The target was Hcp, the type VI secretion system needle protein from Bacteroidales.

Target sequence: MFNATLKFKGKEFDVRYVDYLIERDVDAKGRPASHLYGGLVRMIIESTEDTTILENMVTQFNPHSGIVEYKKGDEEAVMKELSWEQGYIVKFKETADVEGKKAMVIDFTVSAKILKVGNAVFEQNWPAK

Starting minibinder sequence: SEKLLTAELEARASPDGRSLIIDAALVLRLDGRVMGEARLVVEFAPGPDREARVDALIERMQRAKREALRRLREEYS

Structure prediction before any mutation:
Amino acid sequence: MFNATLKFKGKEFDVRYVDYLIERDVDAKGRPASHLYGGLVRMIIESTEDTTILENMVTQFNPHSGIVEYKKGDEEAVMKELSWEQGYIVKFKETADVEGKKAMVIDFTVSAKILKVGNAVFEQNWPAK
Amino acid sequence: SEKLLTAELEARASPDGRSLIIDAALVLRLDGRVMGEARLVVEFAPGPDREARVDALIERMQRAKREALRRLREEYS
Repeated sequence: MFNATLKFKGKEFDVRYVDYLIERDVDAKGRPASHLYGGLVRMIIESTEDTTILENMVTQFNPHSGIVEYKKGDEEAVMKELSWEQGYIVKFKETADVEGKKAMVIDFTVSAKILKVGNAVFEQNWPAK
Repeated sequence: SEKLLTAELEARASPDGRSLIIDAALVLRLDGRVMGEARLVVEFAPGPDREARVDALIERMQRAKREALRRLREEYS
């Protein structure tokens, strides 16, 4: 079982879900036919009263970076790292159970120019902001 | 039954690319059905006070969310 932690703006958040997608168009013969694109990272984190994620969504003037660290079980060693640079939070959704039975969560999406997975680096040319 | 209070926001550029548009909603759902909704669309034009106006929106939204949750929990506790 892997545990994931988001490190963002000097704070840490427990990550429940993360995905990202890098893709490329193909021609009729299934060969690469475009530059790589994507760079959207979607995360679901446990929410607190901290508003750091929401504040960064509405402050588009300064792109930001963030790191998601994966650790195996309760070990302190980082097994894998996903990070981004020049990112903008473009969607934000915070859900609370009215009766308080479930933890409050934030589901948000980062659009990043640079996405790094381990040693792999993906840089977008199209969304140059 | 499952009662969820969701704050939803999307950020986009205005058609001319100069303004930040925030589309915000506070939505109450009961077993997946929308039972109540408050929506707001705010455009933040370029300018020296834009960051302050955005911060004010965030504070007002967080306050409204906390108050709505408090009231709903009191009615169902």

All structures here were modeled, and the effects on binding were estimates with no experimental test behind them.

## Step 1: A7R

We began on the binder's first strand with A7R, and the predicted verdict on binding was an improvement. Alanine had formed a backbone hydrogen bond with target E94. Arginine kept that bond and added a salt bridge to the same glutamate, while binder M61 came to rest against target L54. The opposite charges probably reinforced the pairing between binder and target strands. A7R was carried forward.

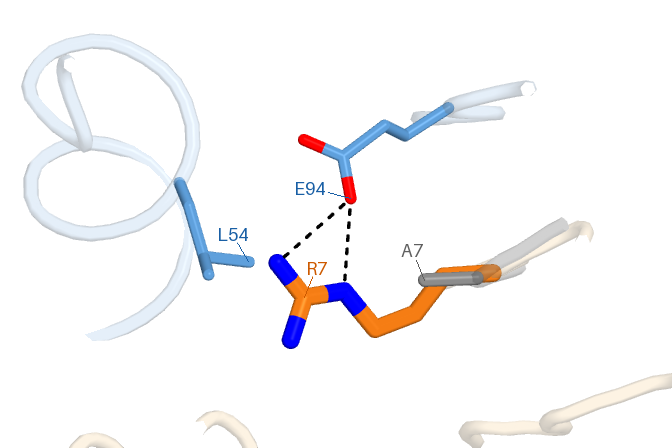
A7R is shown with target L54 and E94, the old side chain in gray, the new one in orange and target residues in blue. Dashes in these pictures mark polar contacts in a single prediction; the text counts only contacts that most of the models share.

## Step 2: L9K

Two positions along came L9K, which was predicted to fall far short of the best design so far. Leucine had nestled against target L54, M57 and F92, with a backbone hydrogen bond to F92. With lysine, the binder could not be placed reliably, presumably because a charge is costly to bury among such hydrophobic neighbors. Leucine stayed.

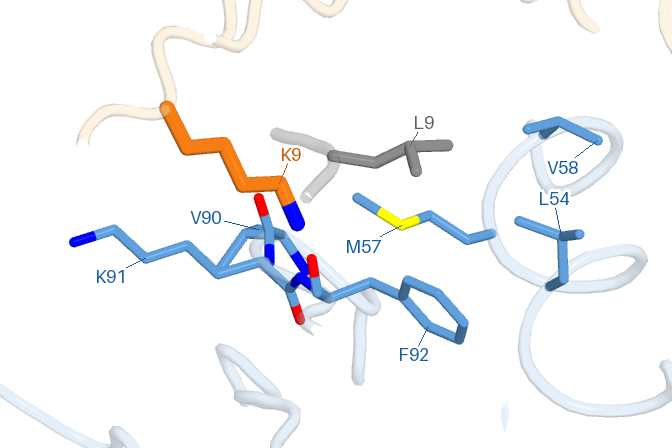
L9K is laid onto the earlier design's pose, near target L54, M57, V58 and F92.

## Step 3: E8D

The edit E8D, on the same strand, made the modeled binder far less sticky toward the target. Glutamate had lain against target K93. Aspartate offered the same charge on a shorter side chain, yet no dependable complex emerged. That contact alone did not explain so large a loss, and the edit was set aside.

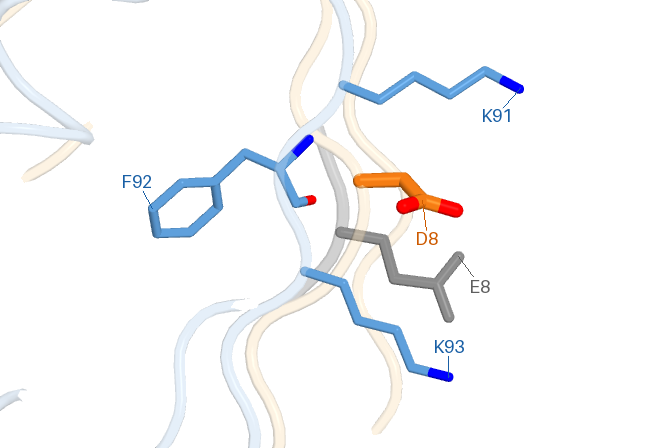
E8D is overlaid on the earlier design's pose, beside target K91, F92 and K93.

## Step 4: L5G

Predicted binding after L5G was much weaker. This first-strand leucine had made a backbone hydrogen bond with target A96, and the glycine variant found no convincing position on the target. Glycine can make the same bond, but it favors strands less than leucine does, so the edit may have loosened the structure that presented the backbone. It was not kept.

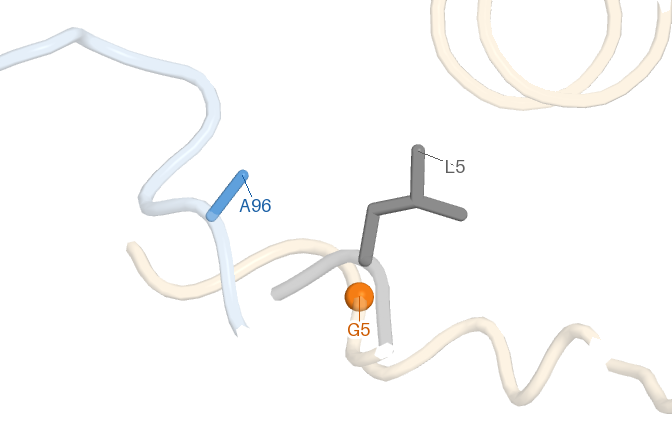
L5G is placed on the earlier design's pose, next to target A96.

## Step 5: R50H

With R50H, on its helix, the binder might well hold the target more avidly, according to the prediction. Arginine had leaned on target F61. Histidine instead met T59 and Q60 in the same target loop and hydrogen-bonded to the backbone of Q60, so the compact ring may have fitted that loop more neatly.

Farther away, binder E8 gained a salt bridge to target K93. Binder L4 and L69 lost their packing against target T95 and V98, respectively, and binder R73 lost its hydrogen bond to the V98 backbone. R50H joined A7R in the best design so far.

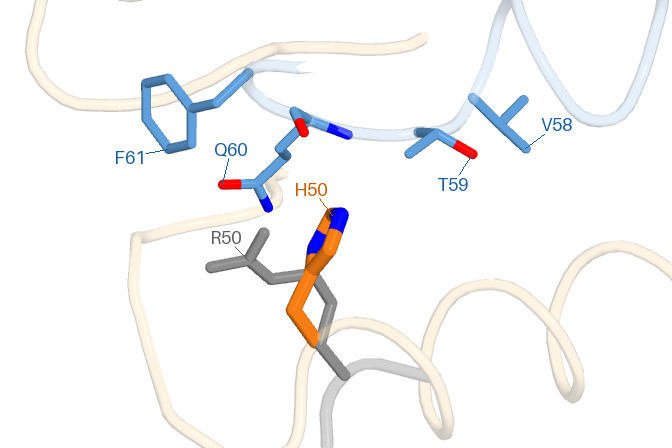
R50H is shown beside target V58, T59, Q60 and F61.

## Step 6: T6Y and R7H

For the neighboring strand edits T6Y and R7H, the computed verdict was much poorer binding. Binder T6 had only brushed target E94 and T95, whereas binder R7 had engaged E94 through packing, a backbone hydrogen bond and a salt bridge. The variant had no trustworthy placement. Histidine, shorter and mostly neutral, probably could not replace that salt bridge, but the bulky tyrosine might also have been responsible. Both edits were dropped.

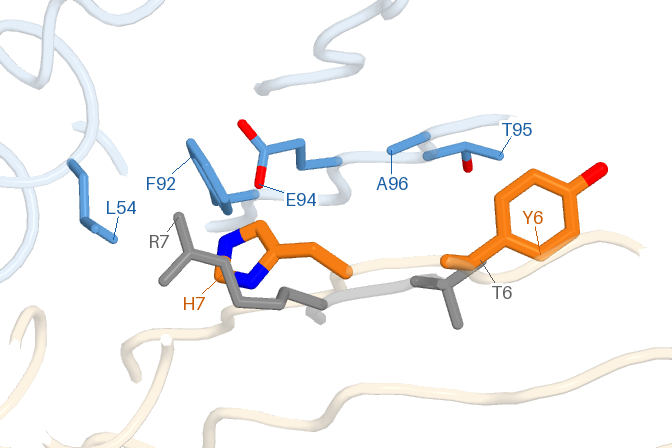
T6Y and R7H are laid onto the earlier design's pose, with target L54, F92, E94, T95 and A96.

## Step 7: L5S

Back at binder position 5, L5S badly underperformed the best design so far in the prediction. Leucine's backbone had paired with target A96, but with serine the binding arrangement was uncertain. Since serine and glycine both retained the necessary backbone atoms, their shared result suggested that the larger hydrophobic side chain helped support the strand. Leucine stayed again.

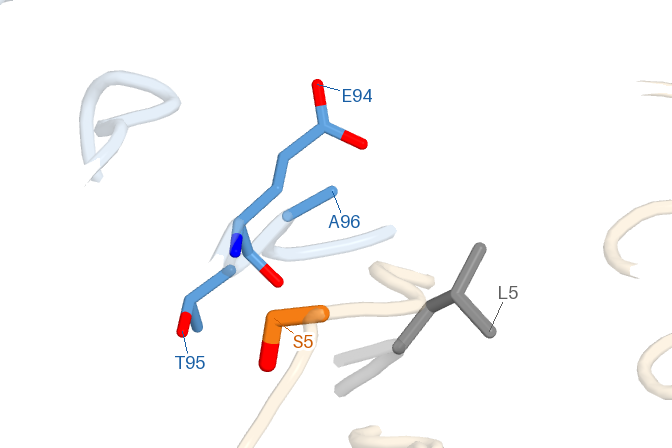
L5S is superimposed on the earlier design's pose, alongside target E94, T95 and A96.

## Step 8: L4I

Next door, L4I left the modeled binder about as sticky as before. Isoleucine rested against target D97, just as leucine had. Binder K65 picked up contact with target M104, while binder E2 lost its salt bridge to target K102 and binder K3 its packing against target V98. Either of these similarly sized hydrophobic side chains seemed adequate, and the edit was not adopted.

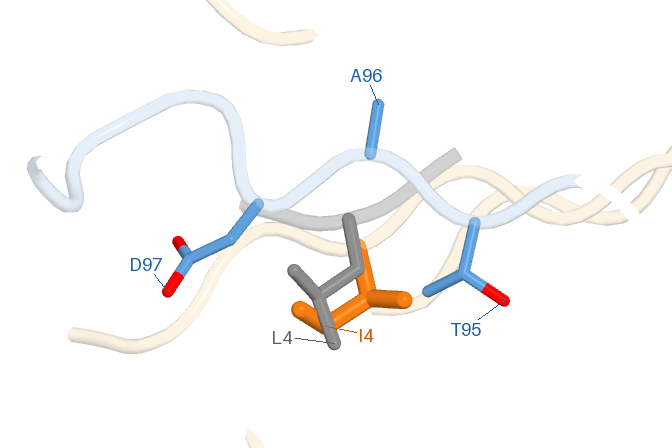
L4I is shown with target T95, A96 and D97.

## Step 9: L57F

After L57F, in the binder's helix, predicted binding was stronger. Both leucine and phenylalanine pressed against V58 on the target's helix, and binder M61 lost its contact with target L54. The broader ring may have covered the valine better, although the contacts alone did not account for the gain. L57F was carried forward with A7R and R50H.

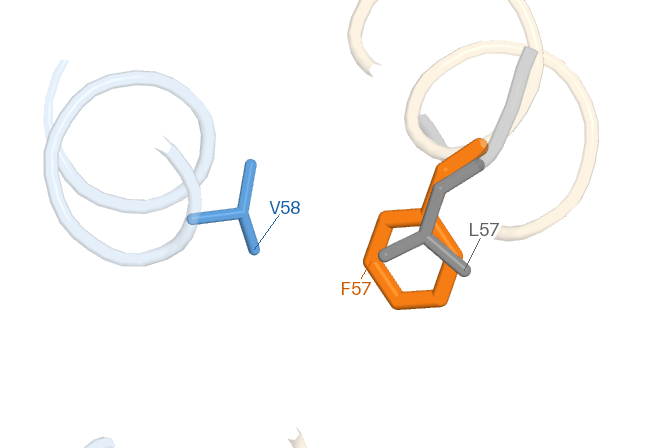
L57F is shown next to target V58.

## Step 10: V54A

With V54A, a helical turn away, the binder could be expected to bind much as before. Valine had sat against target V58, while alanine only grazed V58 and T59. Meanwhile, binder H50 gained a hydrogen bond to the backbone of target V58, which perhaps offset the thinner packing. The best design so far kept its valine.

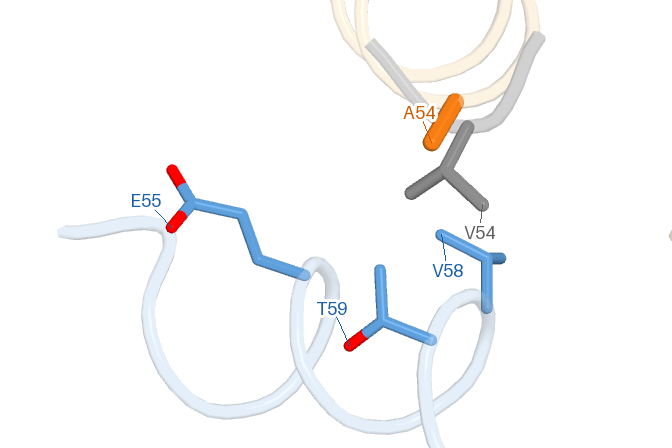
V54A is shown near target E55, V58 and T59.

## Step 11: K3L and I58Y

This step paired K3L on the first strand with I58Y on the helix, and the predicted verdict was a sharp decline in binding. Leucine preserved the backbone hydrogen bond and packing with target V98 but gave up lysine's salt bridge to target E99. Isoleucine had touched target T51, L54 and E55, of which tyrosine retained only L54.

Binder K65 also lost its salt bridge to target E94, and binder L20 and L72 came away from target V58 and V98, respectively. New contacts from binder L4 to target T95 and from binder H50 to the backbone of target T59 did not compensate. Lost charge pairing, an ill-fitting ring or both could have been responsible, and neither edit was kept.

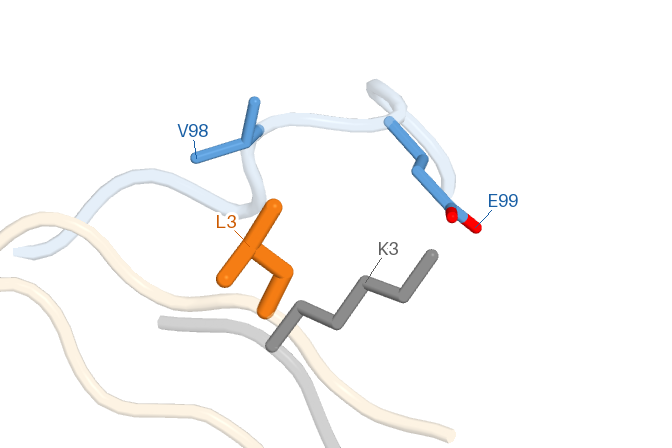
K3L is shown with target V98 and E99.

## Step 12: T6H and L9W

Together, the first-strand edits T6H and L9W were predicted to trail the best design so far by a wide margin. Threonine had made only glancing contact with target K93, E94 and T95, while leucine had fitted against target L54, M57 and F92. The variant yielded no reliable complex. Tryptophan may have been too large for that hydrophobic patch, though its effect could not be separated from the histidine's. The pair was discarded.

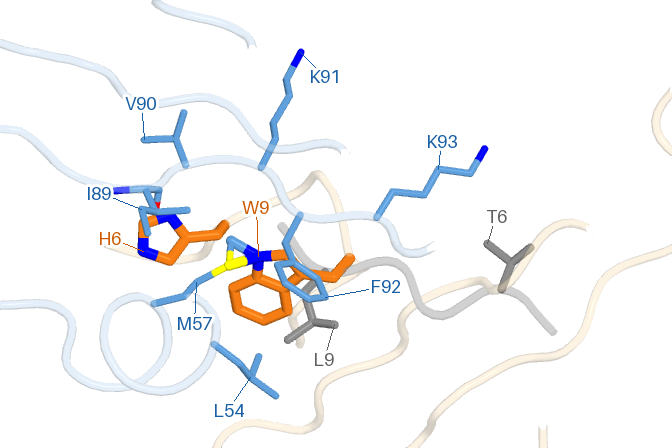
T6H and L9W are shown with target residues including L54, M57, F92 and K93.

## Step 13: E8D

Here E8D returned, now in a binder carrying R50H and L57F, and left it about equally sticky in the prediction. Aspartate lay against target K93 as glutamate had, and binder E10 gained a salt bridge to target K91. The contrast with step 3 suggested that tolerance for the shorter acid depended on the rest of the binder, or that the earlier prediction had been fragile. Glutamate was retained.

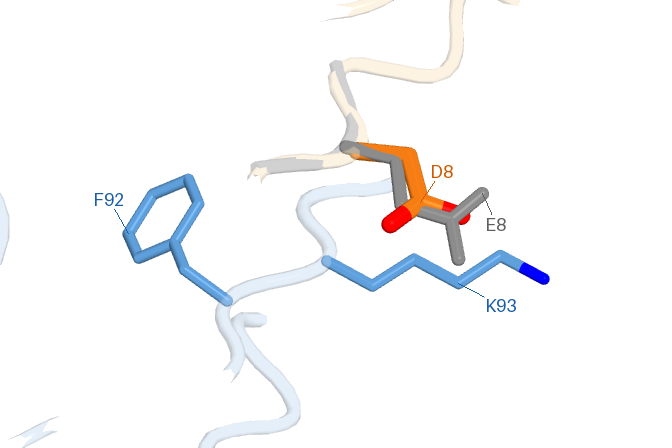
E8D is shown beside target F92 and K93.

## Step 14: L28F and H50S

After L28F on the second strand and H50S on the helix, computed binding was stronger. Leucine had made no consistent contact with the target, but phenylalanine reached target V98. Histidine, by then resting on target F61, gave way to a serine that only skimmed target Q60.

Around target V98, binder L69 regained its packing and binder R73 its hydrogen bond to the backbone, while binder L4 shifted from target D97 to T95. Better enclosure of V98 was a plausible explanation, but neither edit was tried alone. Both were carried forward.

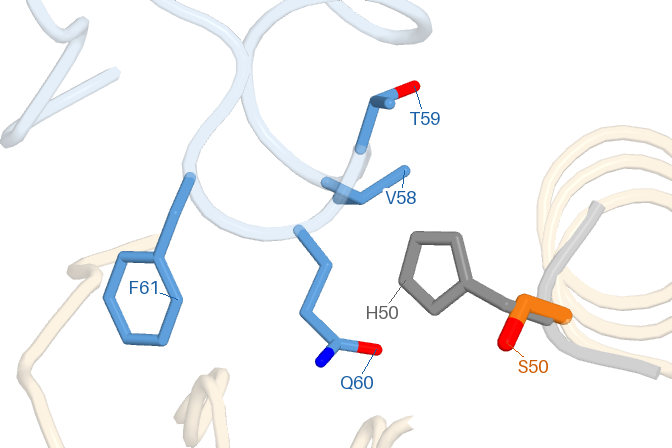
H50S is shown with target V58, T59, Q60 and F61.

## Step 15: K3Q

With K3Q, early in the first strand, the modeled binder might well bind just as before. Glutamine kept the backbone hydrogen bond and packing with target V98, but lost lysine's packing and salt bridge with target E99. That charge pair therefore looked dispensable here, hinting that its loss had not been the whole story in step 11. Lysine stayed.

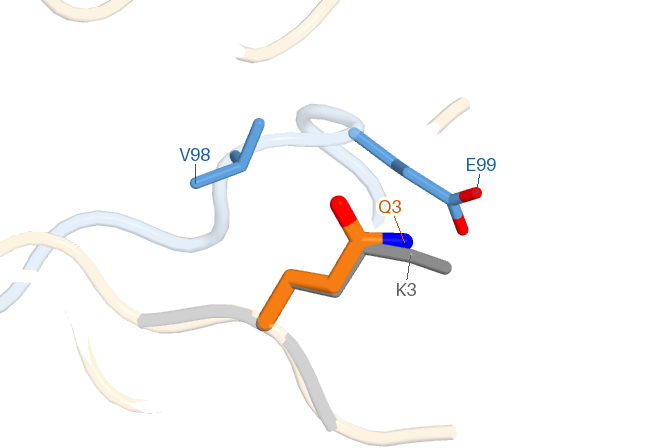
K3Q is shown alongside target V98 and E99.

## Step 16: P46T

For P46T, in a binder loop, the predicted verdict was far weaker binding. Proline had lightly touched target Q60, and threonine had no lasting target contact. Binder F44 left target V58, and binder I58 and Q62 left target T51, although binder I58 gained contact with target V58 and binder E10 formed a salt bridge with target K91. Proline's rigidity may have helped position the adjoining strand and helix. The edit was dropped.

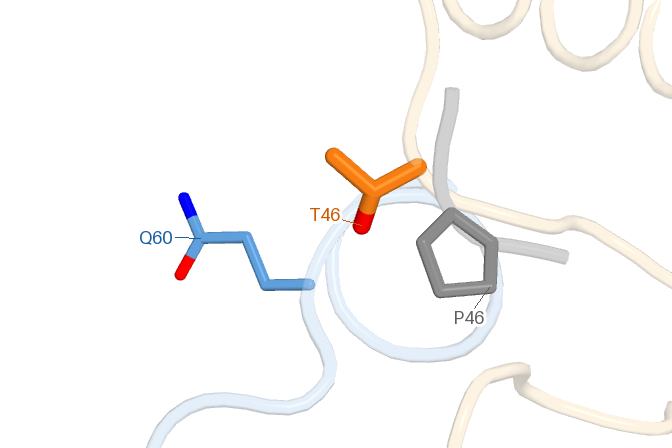
P46T is shown near target Q60.

## Step 17: G17M and L69F

The combination of G17M in a loop and L69F in the helix stood far below the best design so far in predicted binding. Glycine had just reached target F61, and leucine had rested on target V98. The variant could not be positioned with confidence. Methionine might have strained a turn that needed glycine, or phenylalanine might have crowded target V98, but the step could not distinguish these possibilities. Neither edit was kept.

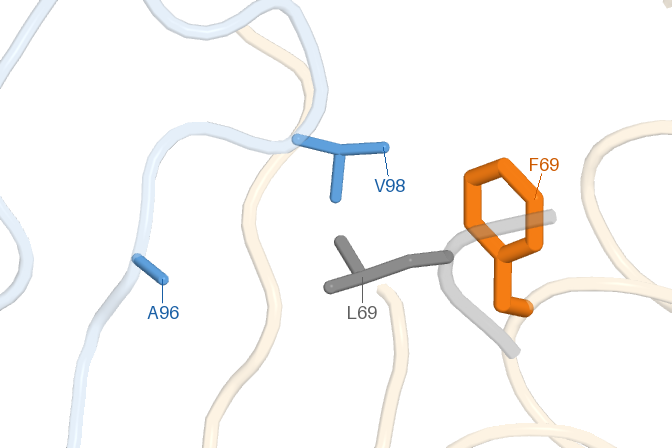
L69F is shown with target A96 and V98.

## What the predictions favored

That left the design from step 14 as the best overall. It differed from the start by A7R, L28F, R50S and L57F, had a confidently modeled interface and was predicted to bind far better.

Final sequence: SEKLLTRELEARASPDGRSLIIDAALVFRLDGRVMGEARLVVEFAPGPDSEARVDAFIERMQRAKREALRRLREEYS

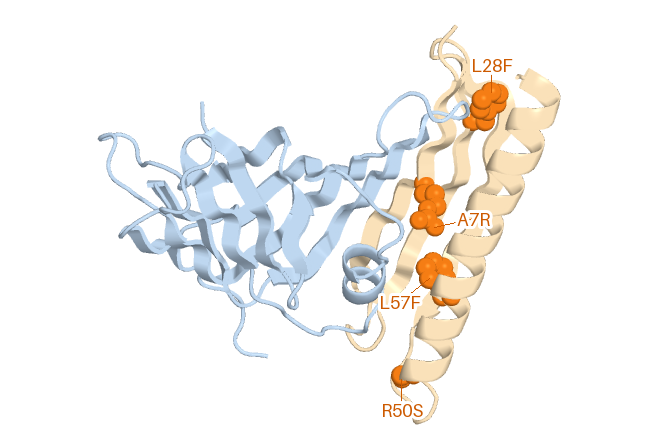
The whole final complex is shown with the target in pale blue, the binder in pale orange and the side chains that differ from the start as orange spheres.

So what did this target want? The predictions favored a binder strand whose positions 3, 5, 7, 9 and 11 paired, backbone to backbone, with target V98, A96, E94, F92 and V90. On that strand, they preferred leucine at 5, arginine at 7 opposite target E94, and leucine at 9 against target L54, M57 and F92.

They also favored hydrophobic cover for two target valines. Binder L20, I22, F44, V54 and F57 gathered around target V58, while binder F28, L69, L72 and R73 surrounded target V98. Phenylalanine helped on its own at binder position 57 and belonged to a favorable pair at 28. There was some latitude at binder positions 3, 4 and 54, and less consistently at 8.

The predictions argued against glycine or serine at binder position 5, lysine at 9 and threonine in place of proline at 46. Larger aromatic side chains at 6, 9, 58 and 69 also warranted caution, though they appeared only in paired edits and could not be blamed individually.